# Designing a minibinder for a Ruminococcus Imm42 family immunity protein

The site on this Imm42 family immunity protein from Ruminococcus posed a problem of mixed chemistry. Aromatic and aliphatic side chains lay among acids, amides and hydroxyl groups, so a binder had to cover nonpolar surface without stranding polar groups away from water. All structures and binding effects described here were predicted by computation, and none was measured in a laboratory.

Target sequence: MVIGDPYKFSIIFDRVDKWNMSINDNNGYLNLSIDSEIFPKKLINTIVNTSLFDIKNSLNNIPVDTSIYNMNTSEAFKTLYNLVYPVEFENDNDYRYELSPMALTDENAFVFAVKGKGKVKIVASILEYDYENSRYIFNDKVIEVILEQDEIAEIVNNIDDIINGYIEPEE

Starting binder, 76 residues: MKPEAIFSIMRSLLGRNARRPSRRTIGLLEAGIDRLERQEGSLTPDERRTSRALIAEARTAIAETEVMLEAAKKAR

Backbone model:
């Protein structure tokens, strides 16, 4: 099943009946599609409705920051990463900018969002972990898409429909 | 959202927070509490009892996690 526009930003998921003991069990897989790219490439095993709820909550709470919105793709990603995962231990994490559910970040797939100019900028990258320095390494492979606020609202509404169990039976 | 769906989500989040306490997870628990409170008027008596028990459990988990995070911050 797909929520959203796979050429811009979408959620690709399926509940796997063989893993679920009842119709309300929600084990399955969930990935994103960002700028026509499956993100990440590996299938992500998760409790689907919990990950959908995580994404919905993130989409509903994206902060406005026009300065960050106006940055180029790579600068925006690095700035947002450092707001969510600050280097200095005494800083609080600002998870409002994080769009990726925890199931994706466990696989080194990071997605952030920021509002500006009445729109939403989404930036995404898969990072390598540097075990010598115990930190992620930024790279130049950053995906960017821009969504309208009504596109976000439509995704949120479709998530609600899926969580409420409005799912057509598969053939 | 069907009551059973949000109940299942809250149980999943509580389990996650028990294994890996975090500000990210308690933020989701807070959003779930808001959802449960908004729908309380449409619940059956049994569903309302379940909902209130989950809210109480979630509030306890949030408070304990906040204390732990504040203590870690102040220990610097």
């Amino acid at each position: 099943m797909v929520i959203g526009d796979p050429y811009k930003f979408s959620i690709i998921f399926d509940r796997v009946d063989k893993w679920n003991m009842s119709i309300n069990d929600n084990n399955g897989y969930l990935n994103l599609s960002i700028d026509s790219e499956i993100f990440p490439k590996k299938l992500i095993n998760t409790i689907v409705n919990t990950s959908l709820f995580d994404i919905k909550n993130s989409l509903n709470n994206i902060p406005v920051d026009t300065s960050i919105y106006n940055m180029n793709t790579s600068e925006a990603f690095k700035t947002l990463y450092n707001l969510v995962y600050p280097v200095e231990f005494e800083n609080d994490n600002d998870y409002r900018y994080e769009l990726s559910p925890m199931a994706l970040t466990d696989e080194n797939a990071f997605v952030f969002a920021v509002k500006g100019k009445g729109k939403v900028k989404i930036v995404a990258s898969i990072l390598e972990y540097d075990y010598e320095n115990s930190r992620y390494i930024f790279n130049d492979k950053v995906i960017e898409v821009i969504l309208e606020q009504d596109e976000i609202a439509e995704i949120v509404n479709n998530i609600d429909d899926i969580i409420n169990g409005y799912i057509e039976p598969e053939e | 959202m069907k009551p059973e769906a949000i109940f299942s989500i809250m149980r999943s989040l509580l389990g996650r927070n028990a294994r890996r306490p975090s500000r990210r997870t308690i933020g989701l628990l807070e959003a779930g509490i808001d959802r449960l409170e908004r729908q309380e008027g449409s619940l059956t008596p049994d569903e309302r009892r379940t909902s209130r028990a989950l809210i109480a459990e979630a509030r306890t988990a949030i408070a304990e996690t906040e204390v732990m995070l504040e203590a870690a911050k102040k220990a610097r």

Each round made one change to the binder in the baseline, meaning the best design up to that point.

## The N-terminus and the contact faces of helices 1 and 2

Round 1 tested p.Met1Thr. In the binder's opening loop, Met1 lay against target Phe53, Ile163 and Asn164, and its backbone hydrogen-bonded to that asparagine. The modelled interaction got much weaker, and the variant could not be placed with confidence. Threonine keeps the same backbone, so the likely loss was the long, flexible, nonpolar reach of methionine.

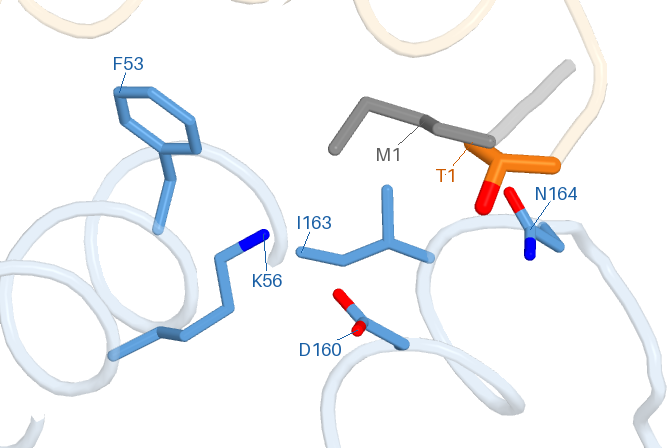
The p.Met1Thr variant laid onto the baseline pose near target Phe53, Ile163 and Asn164, with the old side chain gray, the new one orange and target residues blue. Here and below, any dashes link polar atoms that lie close in one sampled model; the discussion ignores those that don't recur across predictions.

Round 2 made p.Arg24Ala in helix 2. The arginine formed salt bridges with target Asp54 and Glu98, hydrogen-bonded to the backbone of Ser100, and rested against Tyr95 and Met102. The variant was predicted to bind far more weakly, and no reliable pose emerged. A methyl group presumably could replace neither the charge pairing nor the packing.

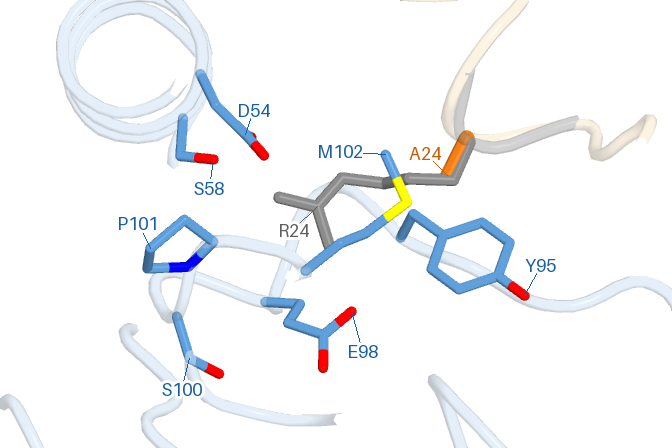
The p.Arg24Ala variant laid onto the baseline pose, with target Asp54, Tyr95, Glu98, Ser100 and Met102.

Further along helix 2, Ala31 touched target Phe53, and round 3 tried p.Ala31Gln there. The modelled interaction weakened sharply, leaving the binder's position uncertain. The space beside the aromatic ring probably had too little room for glutamine.

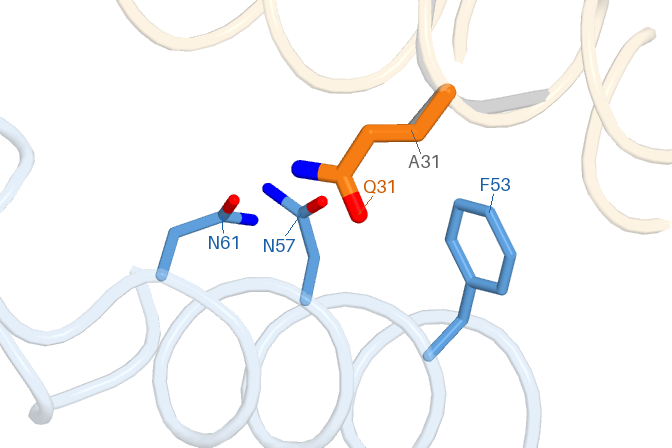
The p.Ala31Gln variant laid onto the baseline pose, with target Phe53, Asn57 and Asn61.

Round 4 introduced p.Arg16Gln in helix 1, where the arginine leaned on target Met102. This design was predicted to bind more weakly. It adopted a different pose, in which Gln16 touched target Val2 and hydrogen-bonded to its backbone. A shorter polar side chain may have offered the methionine too little surface to hold the original arrangement.

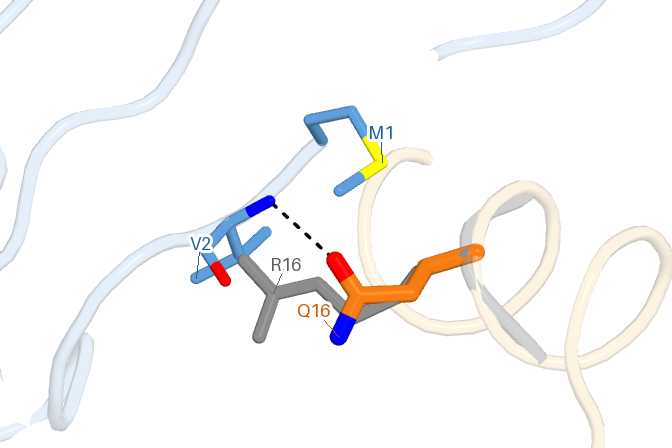
The p.Arg16Gln site near target Met1 and Val2, with the old binder laid onto the variant's pose.

In round 5 the change was p.Glu4Thr, at a helix 1 residue that only grazed target Asn24. The modelled interaction got weaker. Thr4 made no lasting target contact, although binder Arg24 gained a hydrogen bond to target Ser58. The contacts did not explain the result; threonine's lower preference for helices was one possible cause.

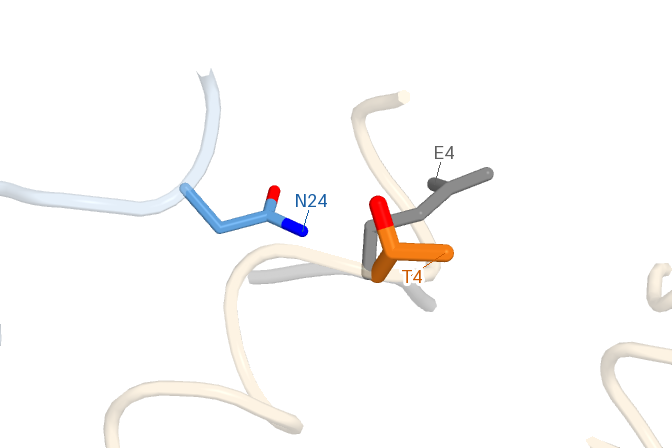
The p.Glu4Thr change beside target Asn24.

Round 6 applied p.Arg24Asn to the binder arginine that bridged target Asp54 and Glu98. Predicted binding was much weaker, with no dependable pose. Asparagine can form hydrogen bonds, but it is short and neutral. Taken with the alanine result, this suggested that the position needed arginine's reach, its charge, or both.

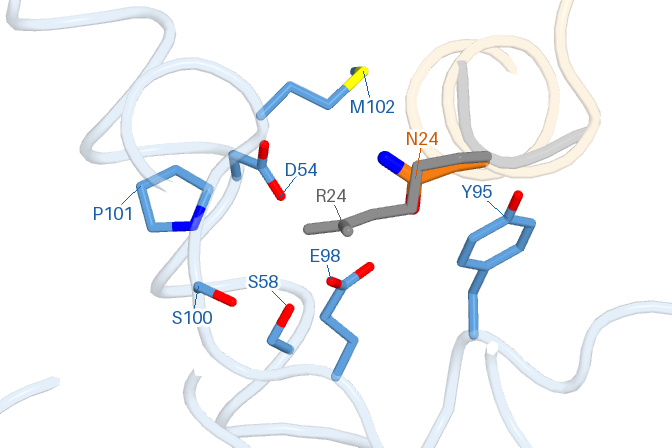
The p.Arg24Asn variant laid onto the baseline pose, with target Asp54, Tyr95, Glu98, Ser100 and Met102.

Binder Ser8, in helix 1, brushed target Asn24 before round 7 made p.Ser8Thr. The modelled interaction became far weaker. The binder sat differently, with Thr8 against target Ile12. Branching close to the backbone may have disturbed the helix or its approach to the target, but the faint original contact hardly accounted for so large an effect. The starting design remained the baseline.

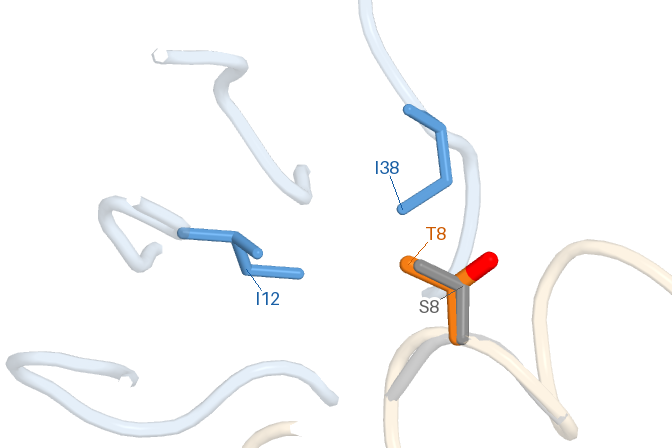
The p.Ser8Thr site near target Ile12 and Ile38, with the old binder laid onto the variant's pose.

## Side chains facing target Met102 and Phe53

Round 8 tested p.Arg16Tyr, replacing the helix 1 arginine that rested on target Met102. The variant was predicted to bind far more tightly and became the baseline. Tyr16 kept the methionine contact, while binder Met1 lost its packing with target Phe53, and binder Lys2 its packing with target Asn164. Aromatic rings pair well with methionine's polarizable sulfur, so tyrosine plausibly gave a better packing surface than either arginine or glutamine.

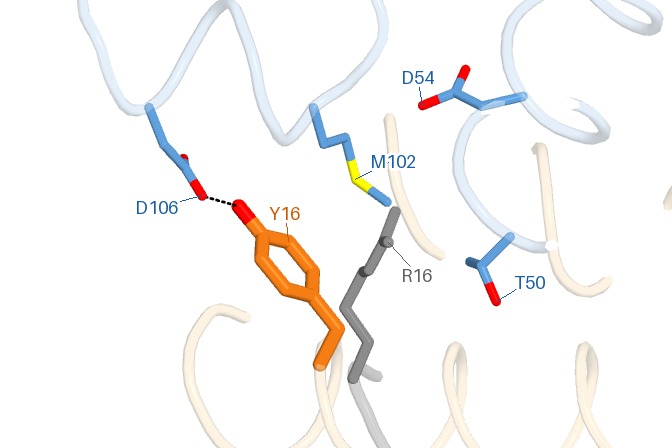
The p.Arg16Tyr change with target Thr50, Asp54, Met102 and Asp106.

With Tyr16 carried forward, round 9 made p.Leu28Tyr in helix 2. The leucine fitted against target Asp54, Asn57 and Met102. The modelled interaction got much weaker, and no trustworthy placement was found. A long, rigid ring was probably too large for the space that leucine filled.

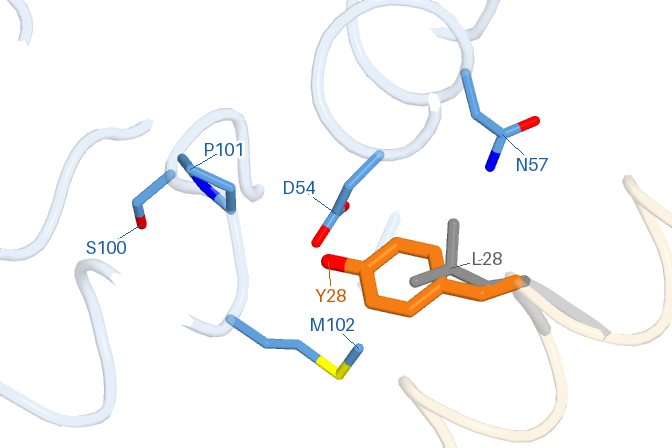
The p.Leu28Tyr variant laid onto the baseline pose, with target Asp54, Asn57 and Met102.

Round 10 brought p.Ile9Arg to helix 1, where the isoleucine nestled among target Asn49, Phe53 and Ile163. The design was predicted to bind far more weakly, and its pose was unresolved. The change likely put a charge into a largely nonpolar patch, where little could repay the cost of shedding water.

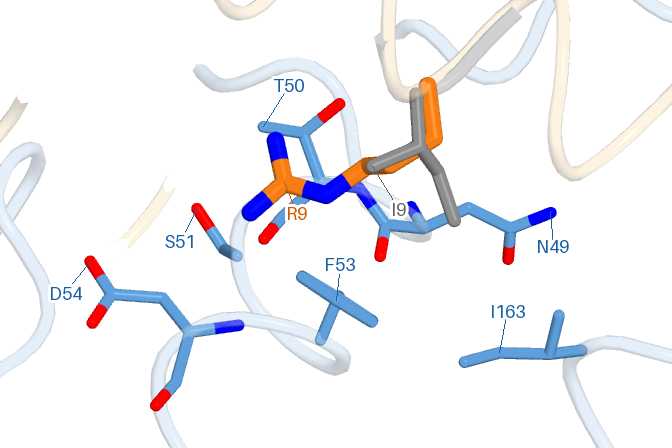
The p.Ile9Arg variant laid onto the baseline pose, with target Asn49, Thr50, Phe53 and Ile163.

Thr25, in binder helix 2, had only a glancing contact with target Met102, and round 11 tried p.Thr25Tyr. A large weakening of the modelled interaction followed. Tyr25 still scarcely reached the methionine. Binder Arg24 gained a hydrogen bond to target Ser58, and binder Leu28 met target Phe53, but binder Ser12 lost its hydrogen bond to target Thr50 and binder Leu13 left Phe53. The added bulk may have shifted the binder at the expense of helix 1.

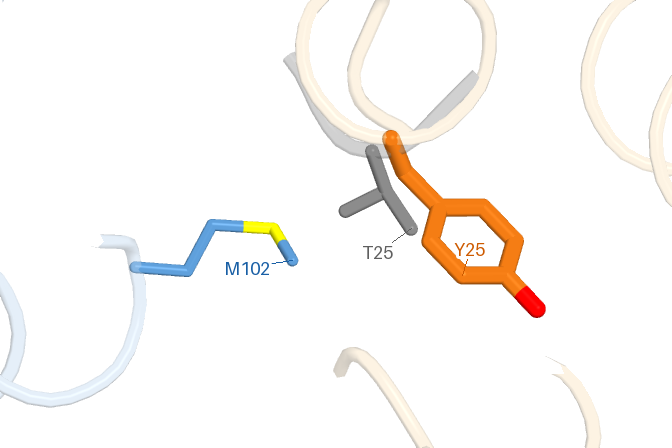
The p.Thr25Tyr change beside target Met102.

## The C-terminus and the target helix bearing Thr50 and Phe53

Round 12 made p.Arg76Val at the binder's C-terminus, where the arginine lay on target Phe89 and hydrogen-bonded to its backbone. Predicted binding was essentially unchanged, and the change was not kept. Val76 still touched Phe89 but lacked the hydrogen bond. Elsewhere, binder Ser8 gained packing with target Asn24, and binder Met1 lost packing with target Asn164. The terminal hydrogen bond apparently contributed little.

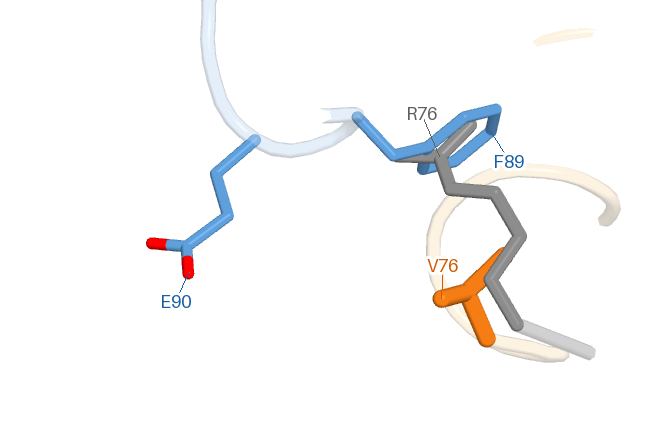
The p.Arg76Val change with target Phe89 and Glu90.

In round 13, p.Ala31His replaced the helix 2 methyl group that faced target Phe53. The modelled interaction got far weaker, without a credible pose. Histidine can stack with phenylalanine where space permits, but here, like glutamine, it seemed too big.

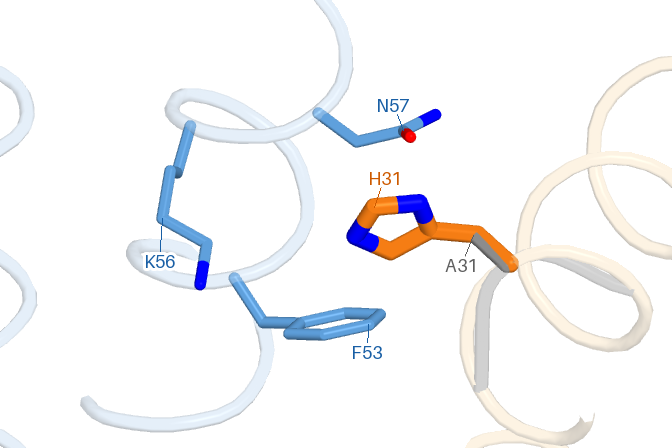
The p.Ala31His variant laid onto the baseline pose, with target Phe53, Lys56 and Asn57.

Round 14 tested p.Ser12Asp in helix 1. The serine touched target Thr50 and hydrogen-bonded to it. This variant was predicted to bind more tightly, so the baseline now carried both Asp12 and Tyr16. Aspartate preserved both interactions with Thr50 and also reached target Ile47. The extra contact, together with a carboxylate's strength as a hydrogen-bond acceptor, may have explained the gain.

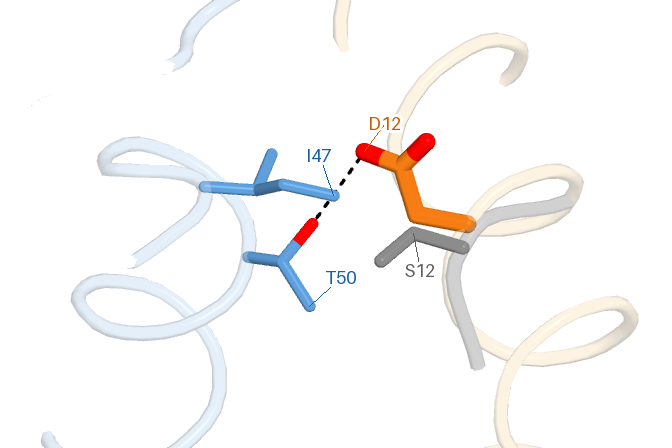
The p.Ser12Asp change with target Ile47 and Thr50.

## Positions along helices 2 and 3

Round 15 introduced p.Gly32Leu at a helix 2 glycine that just skimmed target Phe53. The modelled interaction got weaker. Leu32 packed against that ring, as binder Met1 and Leu28 now did, but binder Ile6 and Leu13 lost contact with it, and Leu28 lost target Met102. The new side chain appeared to displace existing packing around an already well-covered phenylalanine.

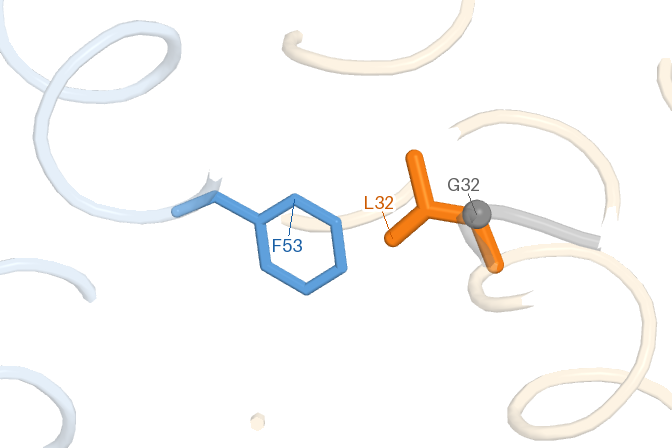
The p.Gly32Leu change beside target Phe53.

For round 16, the change was p.Ala31Val, again at the alanine next to target Phe53. The design was predicted to bind more weakly. Val31 touched target Phe53 and Asn57, while binder Met1 gained contact with the ring and binder Leu13 lost it. Valine cost less than glutamine or histidine had on their baselines, consistent with a tight space in which even modest growth disturbed the neighbours.

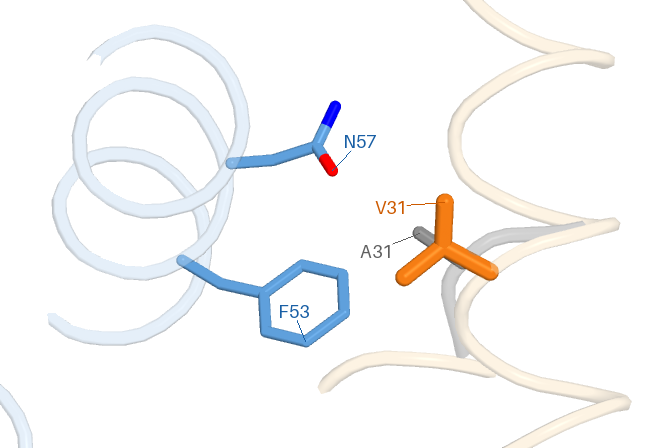
The p.Ala31Val change with target Phe53 and Asn57.

Round 17 made p.Leu28Asn, at the leucine lying across target Asp54, Asn57 and Met102. The modelled interaction weakened. Asn28 hydrogen-bonded to Asp54 and Asn57 and still packed against the aspartate, but no longer reached Met102. Binder Tyr16 also lost a hydrogen bond that it made to target Asp106 in the baseline. The new polar bonds probably did little more than replace bonds to water, and so failed to offset the lost packing.

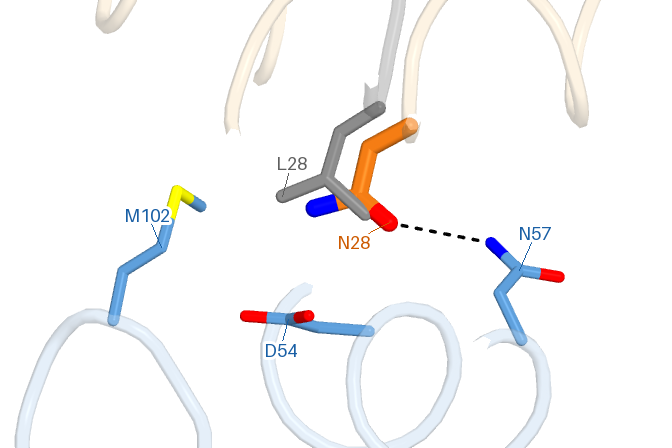
The p.Leu28Asn change with target Asp54, Asn57 and Met102.

Round 18 tried p.Arg52Gly in helix 3, where the arginine had no persistent contact with the target. The modelled interaction stayed about the same, and the baseline was retained. Gly52 made no regular contact either, which suggested that this position lay outside the interface.

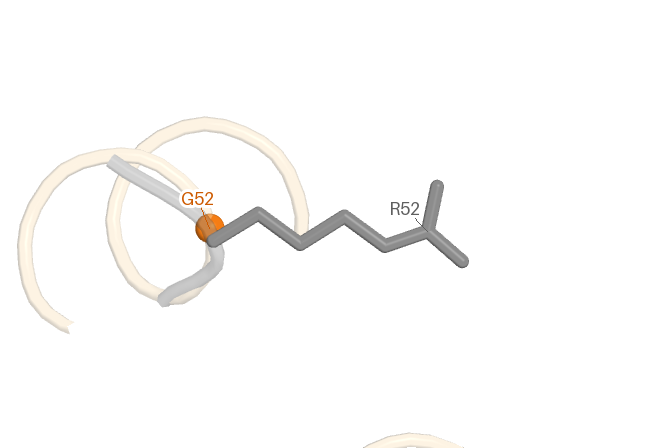
The p.Arg52Gly change, with no target residue near enough to draw.

## The interface as a whole

The best design came from round 14 and combined p.Arg16Tyr with p.Ser12Asp. It was predicted to bind far more tightly than the starting binder, and its interface was modelled with confidence.

Final sequence: MKPEAIFSIMRDLLGYNARRPSRRTIGLLEAGIDRLERQEGSLTPDERRTSRALIAEARTAIAETEVMLEAAKKAR

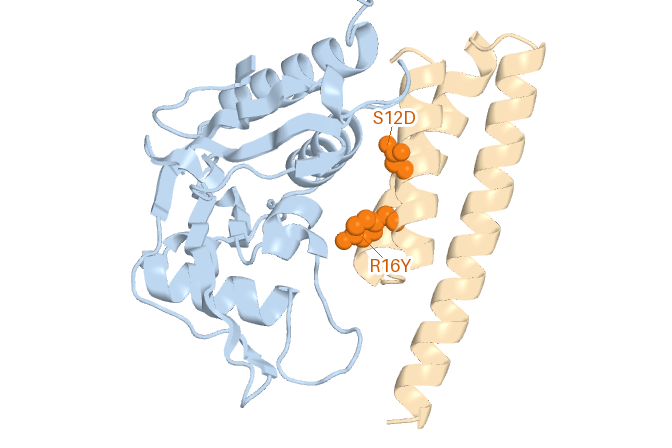
The whole final complex, with the target pale blue, the binder pale orange and the side chains that differ from the start as orange spheres.

The predictions favored a binder that engaged this target through helices 1 and 2. Around target Phe53 and Ile163, they favored nonpolar side chains: binder Met1, Ile9 and a small Ala31, alongside Ile6 and Leu13, which made contacts but were never varied. Toward target Asp54 and Glu98, they favored the long, positive Arg24. Target Met102 was best met by an aromatic Tyr16 and a medium-sized aliphatic Leu28, and target Ile47 and Thr50 by a hydrogen-bonding Asp12. In the final model, target Asp106 also accepted a hydrogen bond from binder Tyr16 and formed a salt bridge with binder Arg20, another untested position.

The predictions disfavored shortening binder Met1 or Arg24, placing arginine at position 9 or glutamine at 16, and making position 28 either bulkier or small and polar. They also went against added bulk at 25, 31 and 32, and against threonine at 4 and 8, whereas positions 52 and 76 tolerated the one change tried at each. Overall, they favored new contacts that left the existing packing around target Phe53 and Met102 largely in place.